The starting design is an antibody Fv modelled against a helical face of a universal stress protein from the Cyanobacteriota/Melainabacteria group. All effects on binding reported here, like the structures themselves, are computed predictions rather than measurements.

Target: MVTEDKSKNYKIAVGLDGSDSSWKALEEAVNQAKSKEAELHIVSIQESVDASYSASEVLAADKTSREKLERAQIKARELAEGAGVNTFTEITTGSSTAAMVEFVKKNSMDMLVIGDTGHSSIWGALLGTNAEKIVRNARCSVLIVR

Starting design: VH: EVQLVQSGAEVKKPGASVKVSCKASGYTLTRDTLYWVRQAPGQGLEWIGEIFGEYSLRNFNEKFKSRATLTVDTSTSTAYLELSSLRSEDTAVYYCARTFFPNYWGQGTLVTVSS VL: DIQMTQSPSSLSASVGDRVTITCKASQNVHIFLAWFQQKPGKAPKGLIYSAKRLQSGVPSRFSGSGSGTDFTLTISSLQPEDFATYYCQQDTEDTGTFGQGTKVEIK

Here is the predicted structure of the unmutated complex.
């Protein structure tokens, strides 16, 4: 039960990287946001390219990676807004685990929704030792969608 | 209410270019994905390309990539498809559409390419 | 490019029949599959987006199901106004391809 002097709106963050598991996570996050009359924050992490790559490889990889995330973000926003959910989107850079934990803390998220990992998606690492770190440090409810 | 109103029919000769307009009202073109689709007589729907929301990103069917140009003029809320080096097989009705939610289609623009 | 294959290419049915149209993608398209209805001389009309979600104003006799590569459009009780050609479309890659269409005719 939320009192008026502590919170305005329930805030849900969902990680989106275009993988099948992240789309399933988005569907669940939309359902949760409808049920709780919450804001939905759709967050994508553009991972930094390793310094061992050449400058031309870095530039090409960054552009392609960014464009794919931007396309995913547009479709995700359209899906969430189509369901009547107050929706915000962000693409940020960094390590996916650290960047997500920072986003959740900085923006005072009440819930983080992430997909199950069985593949080499940027969210795949979250279920190993990284998932434990997220749960310990997120200061919010974490829902893992299979 | 969203409306997508397209320019009128065109008759062109092979080798020419055509520019089809799609004027939006009640809809912010740069916010959402807008598709261009064509349908030759008696045929199915063929995707030409799309322009993505506020980033103005463009994506094309490889078949059209070298000949098609997608633009948006935000001051007039009008999107454009320009198709160059026209051939007789480019004869079709050309549509602009928002295909996701809510779904809206323009009325279509017949482009006829003949000698 | 992702190829979209619809089955059947045409069918005849009576009013009241349950009609099922399938769409198979050559690659995983996740949930980004839409269904459209088109009547002769008219622009297409959206029925289903995101595999199973109804467009505004679409009757509940229409439903969509599936994910990944195999998708189904169902009309639970065919009505006279459901005469049309139906198309699926995927929209998850650099391209947005349509199936070849399924023509539904009333017997």
């Amino acid at each position: 039960m939320v009192t008026e002097d502590k919170s305005k709106n329930y805030k849900i963050a969902v990680g989106l990287d275009g993988s099948d598991s992240s789309w399933k996570a988005l569907e669940e996050a939309v359902n949760q946001a409808k049920s709780k009359e919450a804001e939905l924050h759709i967050v994508s992490i553009q991972e930094s390219v390793d310094a061992s790559y050449s400058a031309s490889e870095v530039l090409a990889a960054d552009k392609t990676s960014r464009e794919k995330l931007e396309r995913a973000q547009i479709k995700a926003r359209e899906l969430a807004e189509g369901a009547g959910v107050n929706t915000f989107t962000e693409i940020t850079t960094g390590s996916s685990t650290a960047a997500m934990v920072e986003f959740v803390k900085k923006n005072s998220m009440d819930m983080l929704v992430i997909g199950d990992t069985g593949h080499s998606s940027i969210w795949g690492a979250l279920l190993g030792t990284n998932a434990e770190k997220i749960v310990r440090n997120a200061r919010c409810s974490v829902l893992i969608v299979r | 209410e969203v409306q997508l109103v397209q320019s009128g029919a065109e008759v062109k000769k092979p080798g020419a270019s055509v520019k089809v307009s799609c004027k939006a009202s009640g809809y912010t073109l740069t916010r959402d994905t807008l598709y261009w689709v064509r349908q030759a007589p008696g045929q199915g729907l063929e995707w030409i390309g799309e322009i993505f929301g506020e980033y103005s990103l463009r994506n094309f069917n490889e078949k059209f990539k070298s000949r098609a140009t997608l633009t948006v003029d935000t001051s007039t809320s009008t999107a454009y498809l320009e198709l160059s080096s026209l051939r007789s097989e480019d004869t079709a009705v050309y549509y602009c559409a928002r295909t996701f939610f809510p779904n809206y289609w323009g009325q279509g623009t017949l482009v006829t390419v003949s000698s | 490019d992702i190829q979209m294959t619809q089955s059947p290419s045409s069918l005849s049915a009576s009013v009241g029949d349950r009609v099922t149209i399938t769409c198979k993608a050559s690659q995983n398209v996740h949930i980004f599959l839409a269904w459209f209805q088109q009547k002769p001389g008219k622009a297409p009309k959206g029925l289903i987006y995101s595999a199973k979600r109804l467009q505004s104003g679409v009757p509940s006799r229409f439903s969509g199901s599936g994910s990944g590569t195999d998708f189904t459009l169902t009309i639970s009780s065919l009505q006279p106004e459901d005469f049309a050609t139906y198309y699926c479309q995927q929209d998850t890659e650099d391209t947005g391809t349509f199936g070849q269409g399924t023509k539904v005719e009333i017997k």

Numbering is sequential along each chain, and binder residues are marked VH or VL. The VH loops lie along the target helix that runs from E70 to G82, with CDR-H1 making polar contacts to R77, E78 and E81. VL spans target K75 and L79 and a neighbouring patch formed by D20, W23 and E27. Each mutant is compared with its parent, the best design up to that point.

## Mutant 1: VL H30S and D91N

VL H30, in CDR-L1, hydrogen-bonds to target D20 and rests against D20 and W23. VL D91, in CDR-L3, forms a salt bridge with target K75. Replacing both is predicted to diminish binding. The mutant has no reliable placement on the target, so the loss of a ring and a charge is only a plausible explanation.

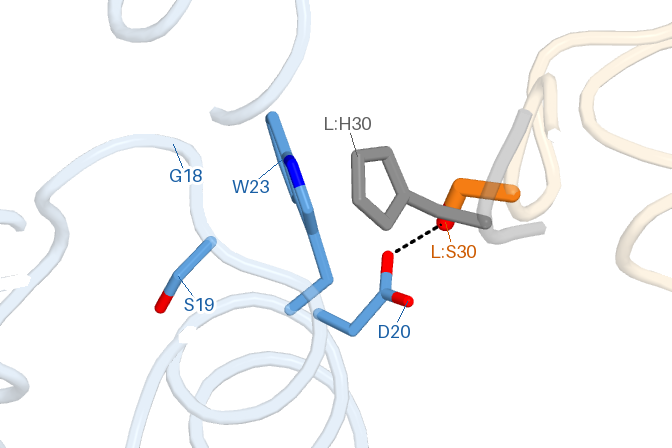
VL H30S near target G18, S19, D20 and W23, with the old side chain in gray, the new one in orange and target residues in blue. The close-ups each come from a single predicted structure, whose polar contacts are dashed; only those that persist from model to model count as bonds in the text.

## Mutant 2: VL H30S

Here only the histidine contacting target D20 and W23 is replaced. The modelled interface deteriorates, again without a dependable pose. H30S is therefore unfavorable by itself, possibly because serine is too small to cover the tryptophan.

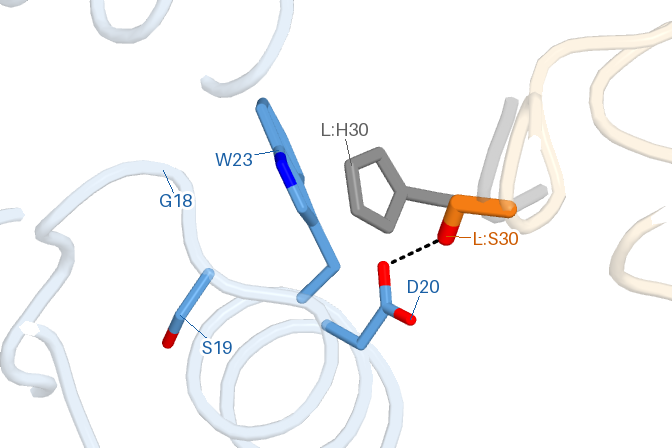
VL H30S beside target G18, S19, D20 and W23.

## Mutant 3: VH R31D and D32Y

In CDR-H1, VH R31 forms a salt bridge with target E81 and touches R77, including a backbone hydrogen bond. VH D32 pairs with R77. Each also lies near a like charge, R77 and E78 respectively. The double mutation is expected to hurt, and its binding geometry is uncertain. Giving up both salt bridges may outweigh any relief of repulsion.

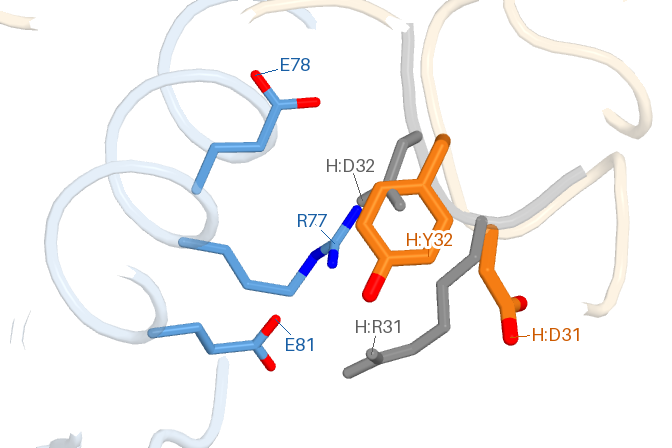
VH R31D and D32Y with target R77, E78 and E81.

## Mutant 4: VL T92F

VL T92, in CDR-L3, has no consistent contact with the target. Phenylalanine here is predicted to boost binding greatly, and this mutant becomes the parent. The new ring lies against target W23, probably burying aromatic surface that threonine could not reach. Other contacts appear too: VH E50 pairs with target R71, VL F32 reaches L79, and VL Y49 meets G82.

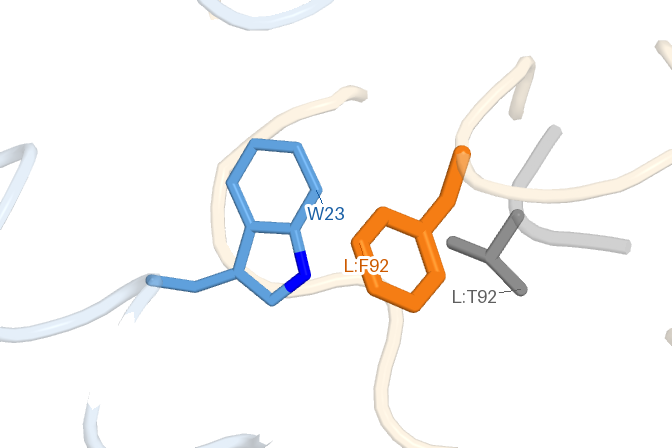
VL T92F next to target W23.

## Mutant 5: VL I31H and F92Y

VL I31 sits against target E27 and L79, and VL F92 against W23. Changing both is predicted to be severely damaging. No trustworthy pose emerges. Both mutations add polarity to largely nonpolar contacts, which may be the cost, but their effects cannot be separated.

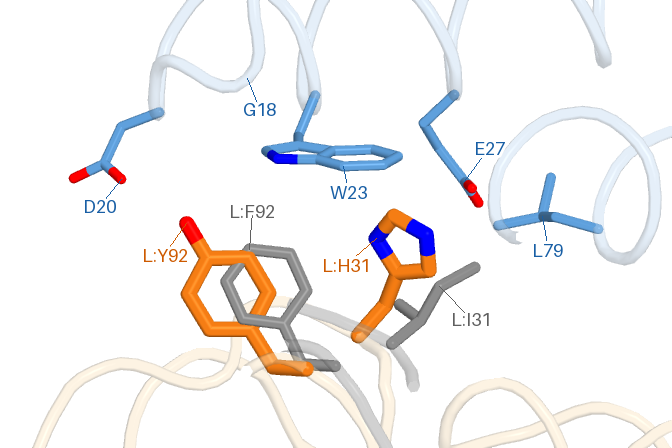
VL I31H and F92Y among target G18, D20, W23, E27 and L79.

## Mutant 6: VH R31Y and VL F32G

VH R31 contacts target R77 and E81, while VL F32, in CDR-L1, touches W23, K75 and L79. With both replaced, the modelled interface deteriorates sharply and the Fv cannot be placed with confidence. Tyrosine cannot form the salt bridge and glycine leaves no side chain for packing, so either could be responsible.

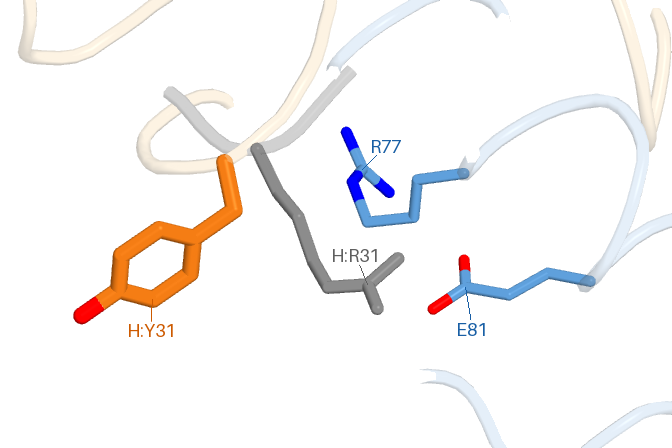
VH R31Y near target R77 and E81, with the mutant laid onto the parent's pose.

## Mutant 7: VL F92W and T95N

VL F92 contacts target W23, and VL T95, further along CDR-L3, only grazes R71. These mutations are expected to hurt considerably. The pose is unresolved, leaving open whether tryptophan is too bulky or asparagine disturbs the loop.

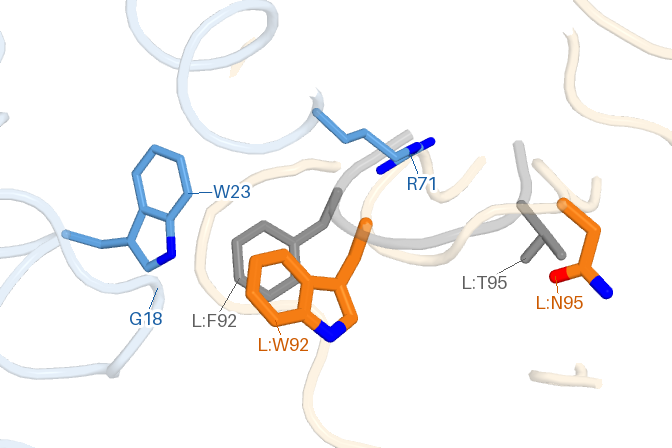
VL F92W and T95N with target G18, W23 and R71.

## Mutant 8: VH F52Y

VH F52, in CDR-H2, leans on target I74. Adding a hydroxyl is predicted to be tolerated, with essentially no change, and the parent is retained. Tyrosine keeps the I74 contact and also reaches R71, while the salt bridges from VH D32 to target R77 and from VL D91 to K75 disappear. The gains and losses may roughly cancel.

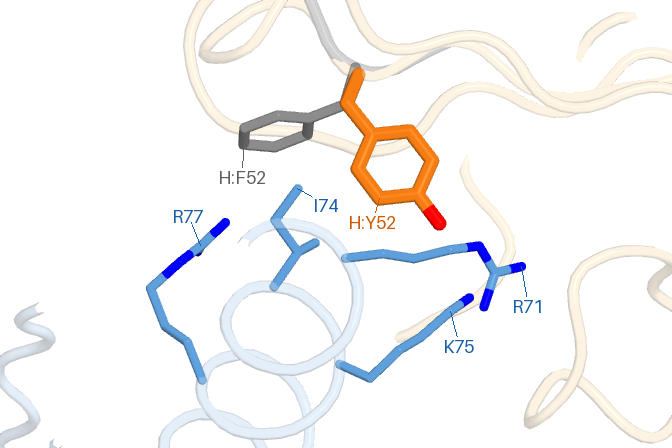
VH F52Y with target R71, I74, K75 and R77.

## Mutant 9: VL H30S

The histidine at target D20 and W23 is replaced again, now alongside VL F92. The mutation is predicted to diminish binding substantially. Serine still hydrogen-bonds to D20 but loses the packing on D20 and W23, suggesting that the ring matters beyond its hydrogen bond. Elsewhere, VH F100 trades target L79 for K75 and VH F101 gains G82, while VH L57 leaves E70 and VL I31 leaves E27.

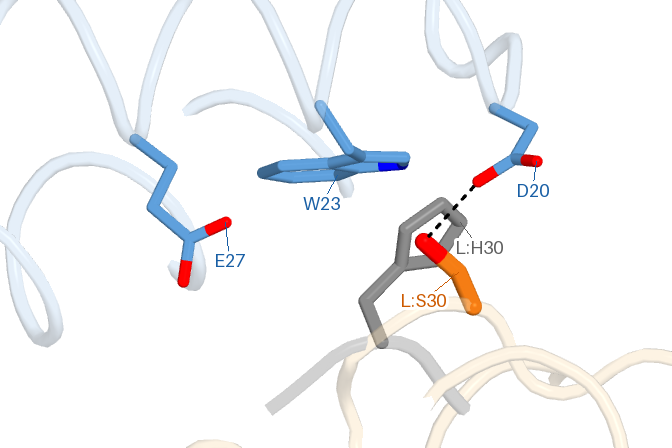
VL H30S beside target D20, W23 and E27.

## Mutant 10: VL F32V

VL F32 bridges target W23, K75 and L79. Valine is predicted to be highly damaging, and the complex has no well-defined arrangement. Since valine is also hydrophobic, the position probably needs the reach and flat face of the ring.

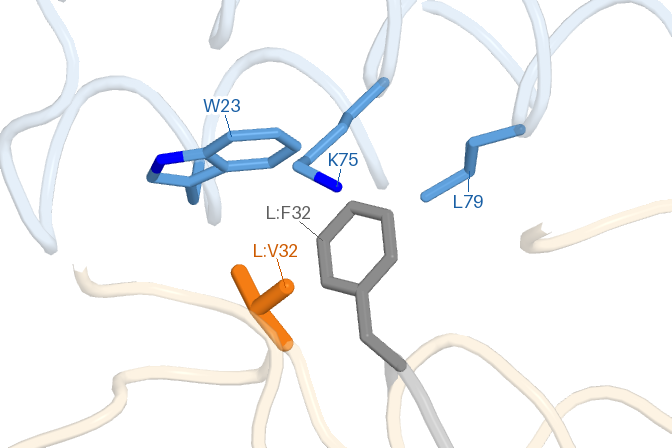
VL F32V among target W23, K75 and L79.

## Mutant 11: VH T33S

VH T33, in CDR-H1, hydrogen-bonds to target E78. Removing its methyl group is expected to hurt badly, and no credible pose is obtained. Serine retains a hydroxyl, so the parent's contacts do not explain the result. Threonine's branching might hold that hydroxyl in position.

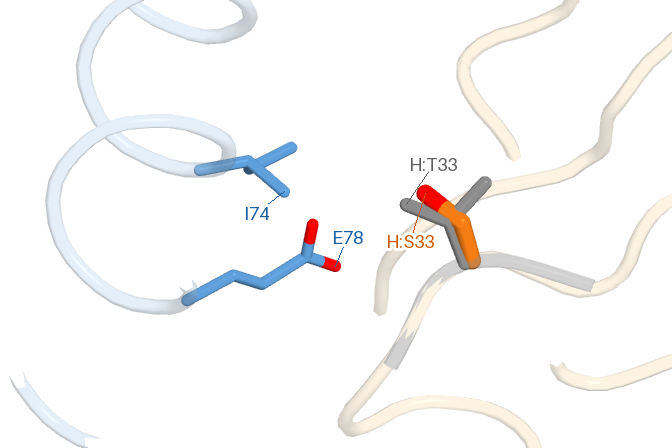
VH T33S near target I74 and E78, with the mutant superimposed on the parent's pose.

## Mutant 12: VH L57H and VL D91T

VH L57, in CDR-H2, lies across target E67, E70 and R71. VL D91 holds K75 through a salt bridge and a backbone hydrogen bond. The modelled interface deteriorates when both are changed. Histidine keeps E67 and hydrogen-bonds to E70 but loses R71, and VH F101 gains target G82. Threonine preserves only the backbone bond to K75. The missing charge pair is a plausible cause, although the histidine may contribute.

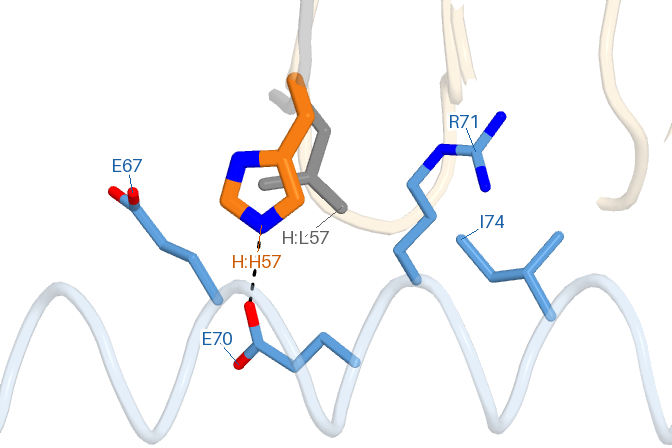
VH L57H with target E67, E70, R71 and I74.

## Mutant 13: VH F100V and VL F32L

VH F100, in CDR-H3, rests on target E78 and L79, and VL F32 on W23, K75 and L79. Exchanging both rings for aliphatic side chains is predicted to diminish binding strongly. Valine retains only E78 and leucine only W23. VL I31 also loses target L79, and VH Y55 loses E70 and I74. New contacts, including a salt bridge from VL K52 to target E27, apparently fail to offset the poorer coverage of L79.

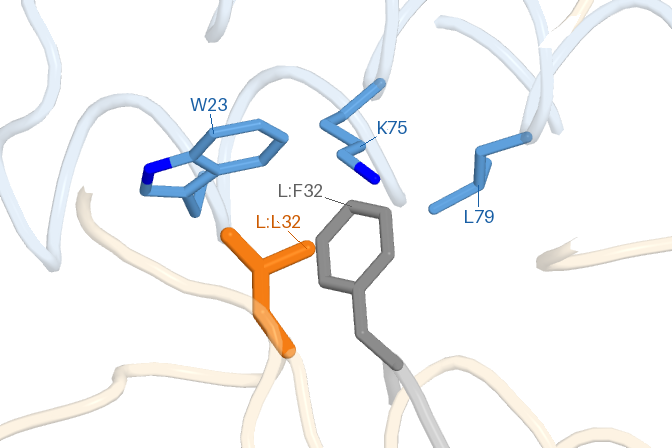
VL F32L with target W23, K75 and L79.

## Mutant 14: VH F52Y and F100Q

VH F52 contacts target I74, and VH F100 contacts E78 and L79. This combination is predicted to be advantageous, and both mutations join VL T92F in the new parent. Tyrosine stays on I74, whereas glutamine makes no persistent target contact. Because F52Y alone was neutral, the gain probably comes from F100Q or from the pairing. The contacts offer no clear reason, though a polar side chain may be easier to accommodate near the acidic E78.

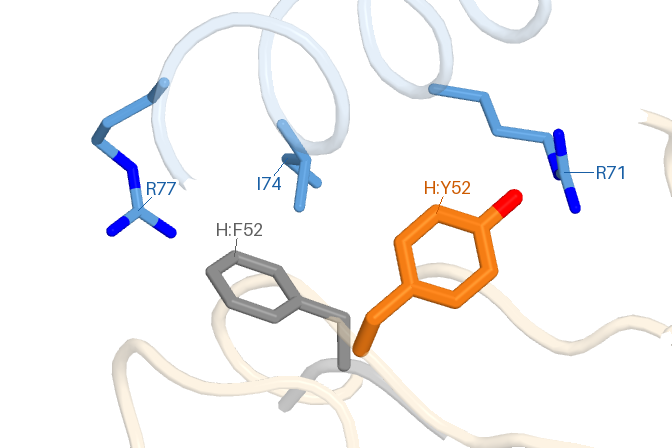
VH F52Y beside target R71, I74 and R77.

## Mutant 15: VL H30S and D91N

In the new parent, VL H30 still contacts target D20 and W23, and VL D91 still pairs with K75. Mutating both is expected to hurt substantially. Serine only brushes D20 and W23, and asparagine keeps just the backbone bond to K75. That lysine also loses a hydrogen bond from VH Y35 and a salt bridge from VH E50, while VL F32 leaves target L79. The disruption thus seems to spread across both chains.

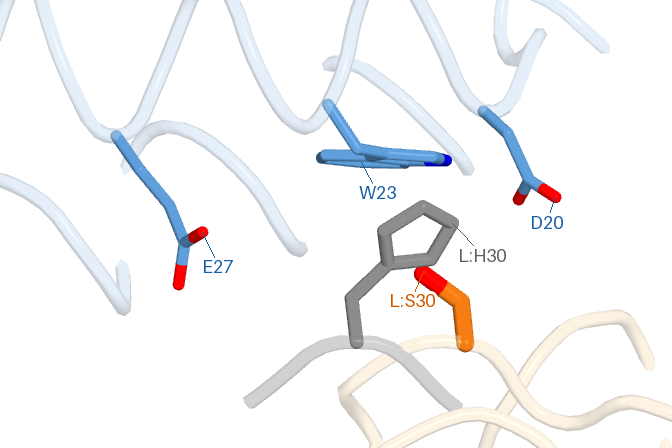
VL H30S near target D20, W23 and E27.

## Mutant 16: VL F32L and D91N

VL F32 touches target W23, K75 and L79, and VL D91 supplies a counter-charge to K75. With both changed, the modelled interface deteriorates markedly and the Fv shifts. Leucine holds only W23, and asparagine only the backbone bond to K75. VH Y35 and E50 release that lysine, and VL I31 loses target L79. New contacts from VH Q100 to target E78, VL N28 to D20 and VL S50 to L79 do not appear to compensate for the dismantled K75 site.

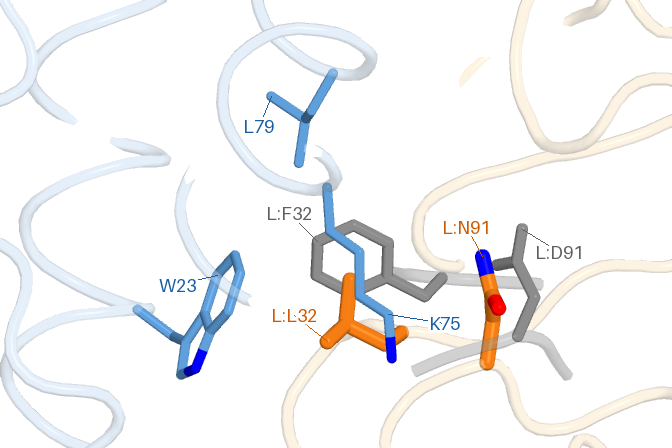
VL F32L and D91N with target W23, K75 and L79.

## What the target wants from a binder

The best design is mutant 14, carrying VL T92F, VH F52Y and VH F100Q. It is predicted to bind far better than the starting design, with moderate confidence in the modelled interface.

Final design: VH: EVQLVQSGAEVKKPGASVKVSCKASGYTLTRDTLYWVRQAPGQGLEWIGEIYGEYSLRNFNEKFKSRATLTVDTSTSTAYLELSSLRSEDTAVYYCARTQFPNYWGQGTLVTVSS VL: DIQMTQSPSSLSASVGDRVTITCKASQNVHIFLAWFQQKPGKAPKGLIYSAKRLQSGVPSRFSGSGSGTDFTLTISSLQPEDFATYYCQQDFEDTGTFGQGTKVEIK

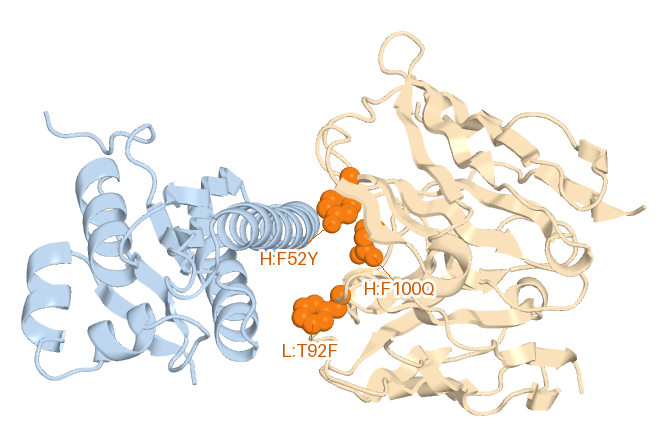
The whole final complex, with the target in pale blue, the binder in pale orange and side chains that differ from the start as orange spheres.

The predictions favor rings around target W23: histidine at VL 30, which also hydrogen-bonds to D20, and phenylalanine at VL 32 and 92. VL F32 extends to target K75 and L79, with VL I31 sharing L79. Single mutations support all three rings, most of them with large effects.

Target K75 appears to want acidic and hydrogen-bonding partners, supplied by VL D91, VH E50 and VH Y35. Every mutant lacking VL D91 fares worse in the model, although each also carries another mutation. Further along the helix, the predictions favor threonine at VH 33 for target E78 and accept phenylalanine or tyrosine at VH 52 against I74. VH R31 keeps its salt bridge to target E81, but is never tested alone. VH 100 need not contact the target, and glutamine is favored there alongside VH Y52.

The predictions argue against shrinking VL H30 or F32, against serine at VH 33 and, less directly, against removing the charge at VL 91. Keeping a hydrogen bond or a hydrophobic character is not enough in these models when the side chain's shape is lost.